Scientist: A leucine sits among acidic side chains on a helix of our target, rubrerythrin from a PVC group bacterium. What does a minibinder need to cover that surface?

The target sequence: MATNHDMINELRKSYAMELETVENYLANSIDLDGVRAEEIKKALLRDIEEELGHARKLGNLIKVLEGRVPGSLDLARGQRYLQPPDDSTDLIAVIRGVIRAEEEAIDQYKKLIKMRDPVDLVTQDLILEITGEEQAHRRQFIGFLYEYERGEAKRLTAAAA

The starting binder, 63 residues long: MTLAERIERILARLGGRDPAERAAYRAFLRDFFRDIELEILREDGLSPDDPEDVAWVRRLVGR

A model of the two together, with the target as the first chain:
């Protein structure tokens, strides 16, 4: 069974992850160019609001467990895959980065569920709620990826004819 | 509380938009929860075919 200290540490990682996601979604929502970028930018902006809500809920839980909520200098960084690409029209790089960020969030929340004392159903339900929202984000971006890749395949097939 | 009841409680908080989205969330949460139970079974050296092991893991995850 995990201690409160171990749980607080993983919650701090989750808190940092959510805030880093907000920063990178915002950066990509501004930096993307192209006629197809508007739907991606809209999705990123809407997802930012939910990711901020997740950070607030996780920070409150850290406080409930008598942990210290980290300030910006203590926030872990690691989303190399979600940095704005050098080519501002590279929608696939952004879409794949978002999918990866959502998958890593889901994995982290699975870890939190496995650590939590089973009698604390309120905390478990909160984490499951957050995980469901991450899956919705992931599924939406998988849909974007599928559409773009089908369009690219059609262009390549038409060029070969 | 049954798994189904927990999932419906979570869906109520998510504010499901349309029936297809709610069905997808329900399916995902059901699979996600089962994956966690299977992972705990494996990590603790327990069997998914042993009803006592399954009951134990279900208690750990609050059901």

Colleague: That is the target's Leu128, with Asp125 and Glu129 nearby and Lys110 and Lys114 on the neighbouring helix. Everything I say about binding, structures and outcomes alike, is computed rather than measured. Each design is compared with the parent, the best one so far.

Scientist: What comes of changing the binder's phenylalanine 32 to tyrosine, in helix 2?

Colleague: The design underperforms the parent in silico. Phe32 rests against the target's Ile106, Lys110, Leu128 and Thr131, whereas the tyrosine version cannot be placed reliably. The added hydroxyl may be costly to bury among these largely nonpolar surfaces.

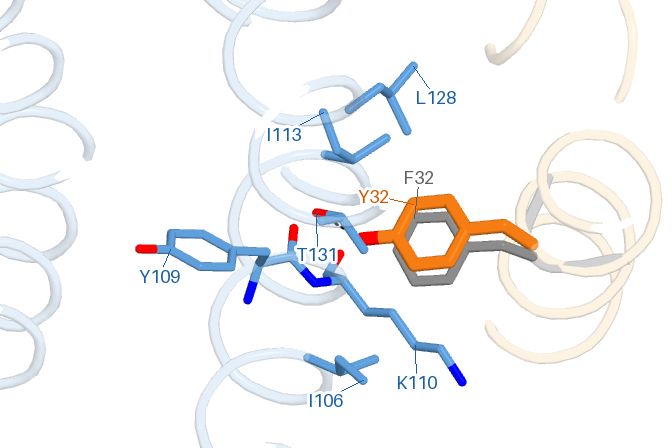
Phenylalanine 32 to tyrosine, with the old side chain gray, the new one orange, and target residues including Ile106, Lys110, Leu128 and Thr131 blue. Each close-up shows one of several predicted models, with close polar atoms joined by dashes; only those that persist from model to model count as bonds in the text.

Scientist: And arginine 59 to phenylalanine, in helix 3?

Colleague: It is about level by the score, so the parent stays. Arg59 only grazes the target's Pro118, and phenylalanine finds no lasting partner. The binder's Tyr25 picks up target Gly132, to no evident benefit.

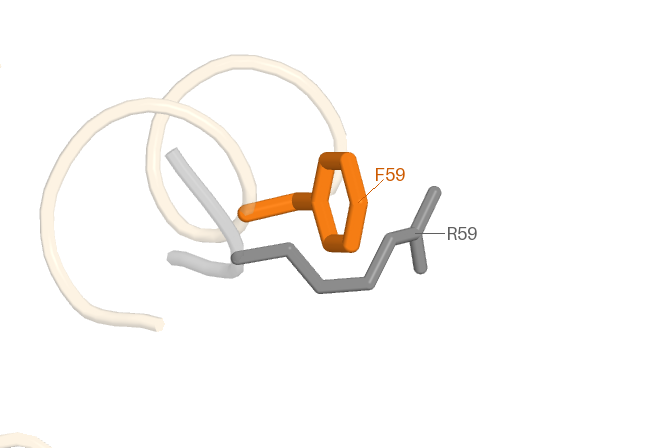
Arginine 59 to phenylalanine, with no target residue near enough to show.

Scientist: What about valine 61 to leucine, in the same helix?

Colleague: This design outperforms the parent in silico and takes its place. Valine hardly reaches the target's Gln124, while Leu61 hydrogen-bonds to it through the binder's backbone. The longer side chain may help indirectly, by settling the end of the helix.

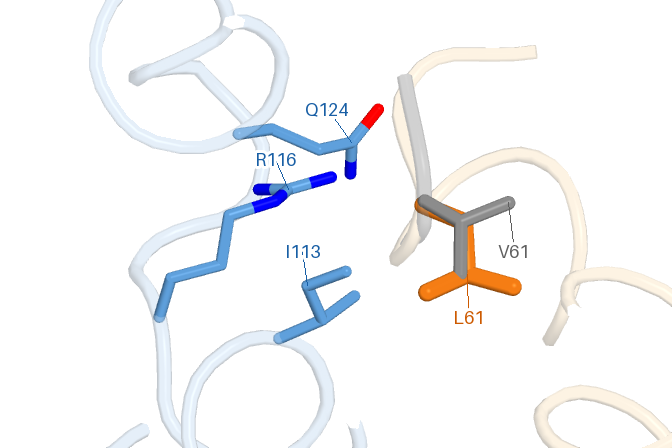
Valine 61 to leucine, beside target Ile113, Arg116 and Gln124.

Scientist: How does leucine 14 to tyrosine fare, in helix 1?

Colleague: By the score it is inferior. Either side chain lies against the target's Glu133, but the binder's Tyr25 now loses target Ala136, and its Arg13 comes near the similarly charged target Lys57. The ring perhaps displaces its neighbours.

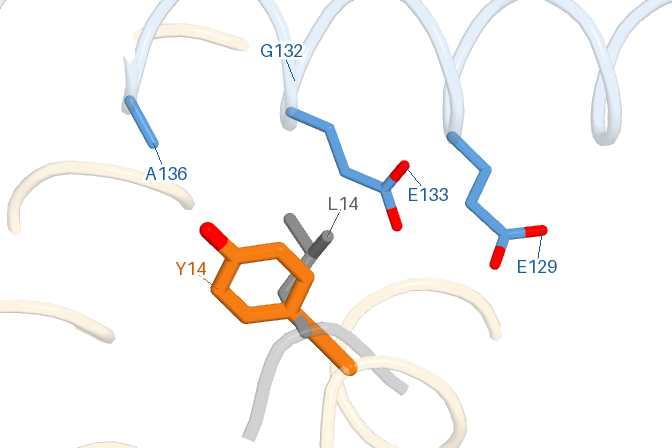
Leucine 14 to tyrosine, facing target Glu129, Gly132, Glu133 and Ala136.

Scientist: And isoleucine 36 to aspartate, in helix 2?

Colleague: That underperforms by a wide margin in silico. Ile36 nestles against the target's Lys110, Ile113 and Lys114, and with aspartate no dependable binding arrangement emerges. Lysines might seem to invite an acid, but this position probably meets their hydrocarbon stems.

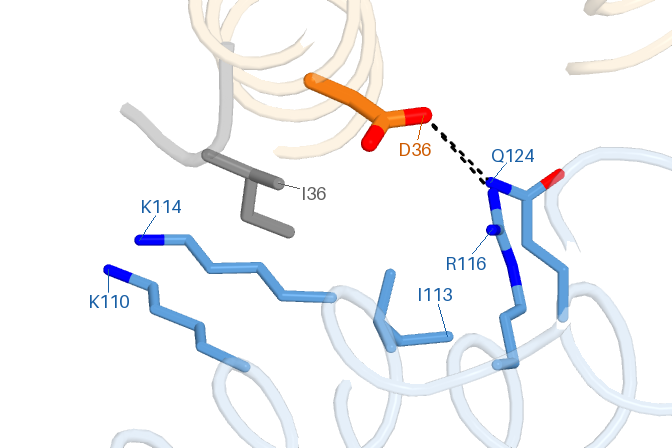
Isoleucine 36 to aspartate, near target Lys110, Ile113 and Lys114.

Scientist: What does leucine 60 to tyrosine do, in helix 3?

Colleague: It roughly ties the parent in silico and is not kept. Leucine brushes the target's loop residue Arg116, and tyrosine extends that glancing contact to Pro118 and Gln124. Meanwhile, the binder's Ile36 slips off target Lys114.

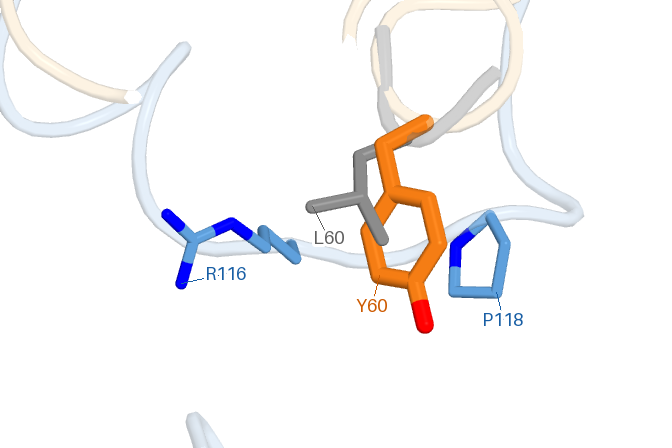
Leucine 60 to tyrosine, beside target Arg116 and Pro118.

Scientist: And leucine 11 to alanine, in helix 1?

Colleague: The design is far superior by the score and becomes the parent. Neither residue steadily touches the target. Elsewhere, binder Arg9 and Glu21 gain salt bridges to target Asp125 and Arg139 respectively, and binder Phe32 meets target Tyr109. However, binder Leu14 leaves target Glu133, and binder Glu39 loses its bridge to target Lys110. A smaller side chain may let the helices settle differently, though these exchanges do not clearly explain so large a gain.

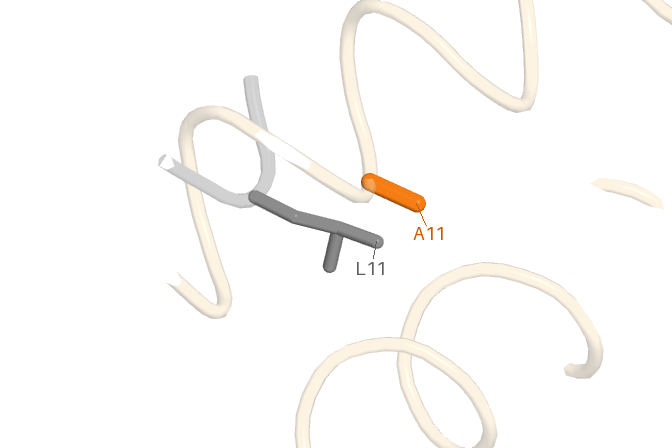
Leucine 11 to alanine, with no target residue close enough to draw.

Scientist: How about phenylalanine 28 to threonine, in helix 2?

Colleague: In silico, it underperforms. The ring spans the target's Ile106, Thr131 and Gln135, while threonine reaches only Gln135. Among other shifts, binder Leu29 gains target Leu128 and binder Glu21 loses its salt bridge. Threonine seems too small to cover this patch.

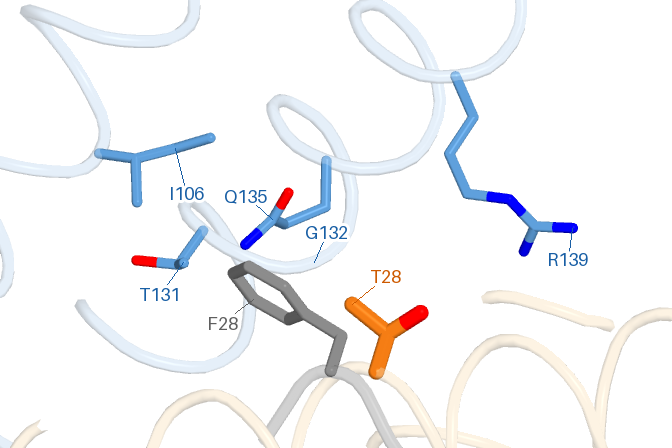
Phenylalanine 28 to threonine, near target Ile106, Thr131 and Gln135.

Scientist: And glutamate 43 to tyrosine, farther along that helix?

Colleague: It is far inferior by the score. Glu43 forms a salt bridge with the target's Lys114, whereas tyrosine holds no steady contact. Binder Ile40 also loses that lysine, and binder Phe32 loses target Tyr109. The charge pair plausibly fastens this end of the helix.

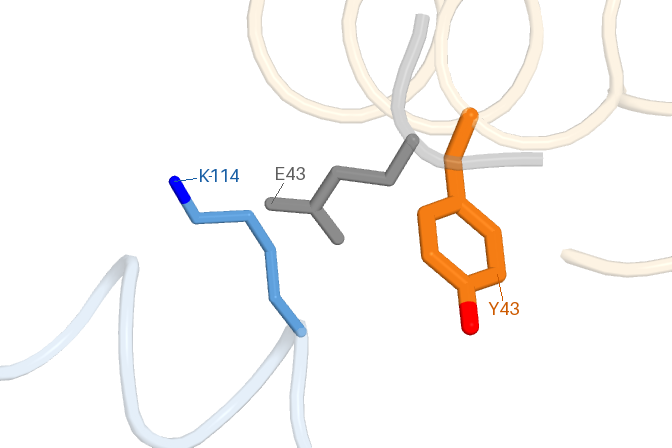
Glutamate 43 to tyrosine, with target Lys114.

Scientist: What happens with tyrosine 25 to glutamine, also in helix 2?

Colleague: It outperforms the parent in silico and is carried forward. Tyrosine lies over the target's Gly132 and Ala136. Glutamine stays against Gly132 and hydrogen-bonds to its backbone, which glycine's lack of a side chain leaves accessible. That bond may allow a closer fit: binder Arg6, Leu14 and Phe28 gain target Leu121, Glu133 and Gly132 respectively, although binder Phe32 and Asp35 lose target Tyr109 and Lys110.

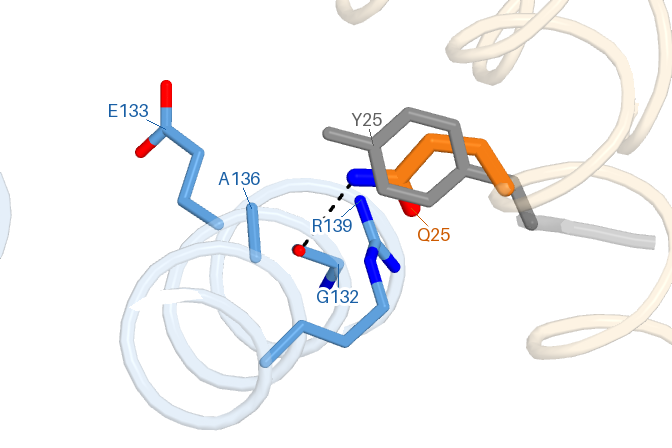
Tyrosine 25 to glutamine, facing target Gly132, Glu133, Ala136 and Arg139.

Scientist: And isoleucine 7 to valine, in helix 1?

Colleague: This replacement is inferior by the score. Neither side chain keeps contact with the target, so the interface offers no explanation. The binder's own packing may suffer.

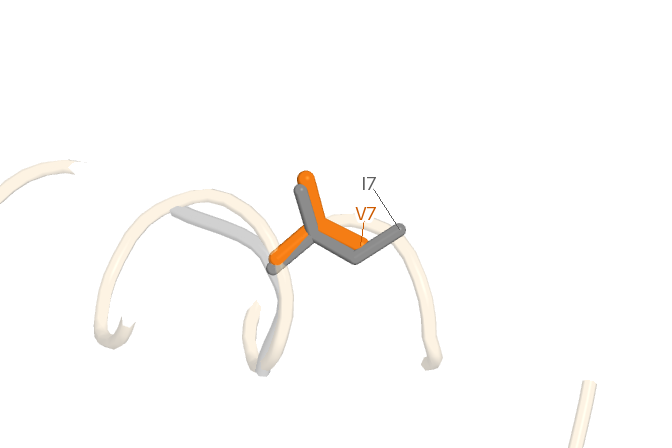
Isoleucine 7 to valine, with no target residue within drawing range.

Scientist: What about leucine 60 to tryptophan?

Colleague: The design underperforms in silico. In this parent Leu60 leans on the target's Arg116. Tryptophan instead makes a backbone hydrogen bond with that residue and rests on target Pro118, while binder Leu14 loses target Glu129. The cause is unclear, but a new hydrogen bond evidently guarantees nothing.

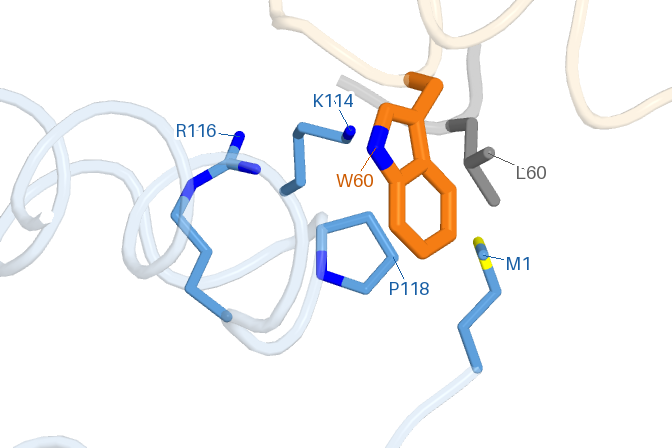
Leucine 60 to tryptophan, near target Lys114, Arg116 and Pro118.

Scientist: How does isoleucine 10 to tyrosine do, in helix 1?

Colleague: By the score, it is greatly inferior. Ile10 fits against the target's Asp125, Leu128 and Glu129. Tyrosine adds a hydrogen bond to Asp125 but gives up Glu129, and binder Arg6, Phe28 and Leu29 lose target Leu121, Gly132 and Leu128 respectively. The bulky ring may wedge the surfaces apart.

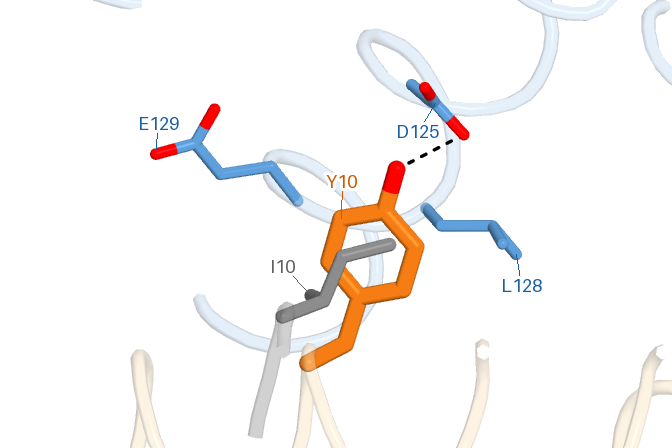
Isoleucine 10 to tyrosine, beside target Asp125, Leu128 and Glu129.

Scientist: And arginine 13 to tyrosine, a turn along?

Colleague: That underperforms the parent in silico. Arginine forms a salt bridge with the target's Glu129, while tyrosine merely lies against it. The positive charge appears to be what matters.

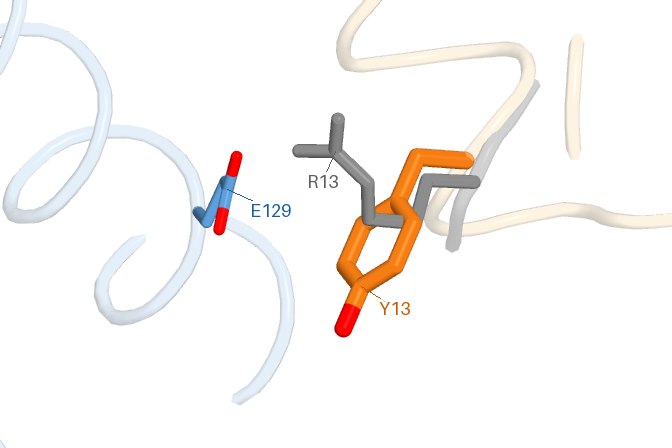
Arginine 13 to tyrosine, with target Glu129.

Scientist: What of isoleucine 36 to glutamine?

Colleague: It is far inferior by the score. Isoleucine's fit against the target's Lys110, Ile113 and Lys114 gives way to a complex too uncertain to interpret. Since neutral glutamine suffers as aspartate does, lost hydrophobic packing is a likelier cause than charge alone.

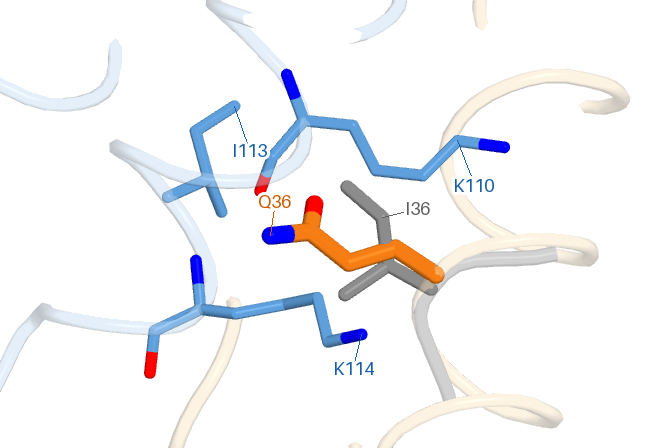
Isoleucine 36 to glutamine, overlaid on the parent's pose, with target Lys110, Ile113 and Lys114.

Scientist: And glutamate 39 to aspartate, in helix 2?

Colleague: In silico, the design underperforms. Glutamate bridges to both Lys110 and Lys114 of the target, but aspartate reaches only Lys114, and binder Phe33 loses target Gln124. The charge is unchanged, which suggests that length counts.

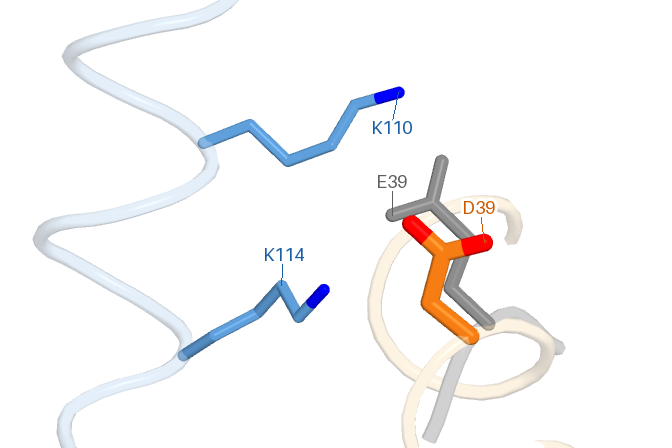
Glutamate 39 to aspartate, near target Lys110 and Lys114.

Scientist: How about leucine 29 to proline, in the same helix?

Colleague: It underperforms heavily in silico. Leu29 touches the target's Leu128, and the proline version has no trustworthy placement. Proline lacks the backbone hydrogen needed for helical bonding, so it probably distorts the helix that carries much of the interface.

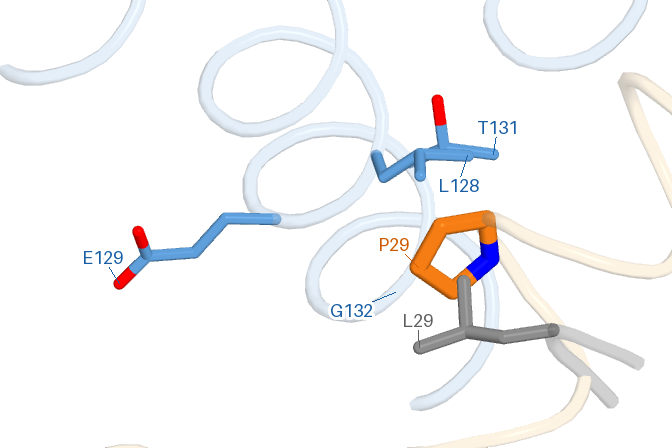
Leucine 29 to proline, overlaid on the parent's pose, with target Leu128, Glu129, Thr131 and Gly132.

Scientist: Which design stands highest overall?

Colleague: The one combining valine 61 to leucine, leucine 11 to alanine and tyrosine 25 to glutamine. It is far superior to the start by the score, and its interface is predicted with confidence.

Its sequence: MTLAERIERIAARLGGRDPAERAAQRAFLRDFFRDIELEILREDGLSPDDPEDVAWVRRLLGR

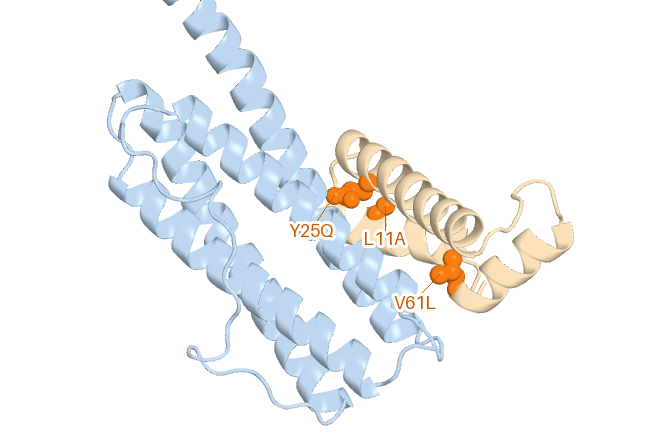
The whole final complex, target pale blue and binder pale orange, with side chains that differ from the start as orange spheres.

Scientist: So what does this target want from a binder?

Colleague: The predictions favor a hydrophobic centre, with binder Ile10, Phe28, Leu29, Phe32 and Ile36 covering the target's Leu128, Ile106, Ile113 and lysine stems. Around it they favor complementary charges with enough reach: binder arginines at 6, 9 and 13 facing target Asp125 and Glu129, and glutamates at 39 and 43 facing the target's lysines. They also prefer glutamine at binder position 25, against target Gly132, along with leucine at 61 and a small alanine at 11, away from the interface.

They disfavor polar replacements in the centre, proline within helix 2, tyrosine at binder positions 10 and 14, tryptophan at 60, trimming Ile7, and shortening or neutralizing the side chains that form the salt bridges.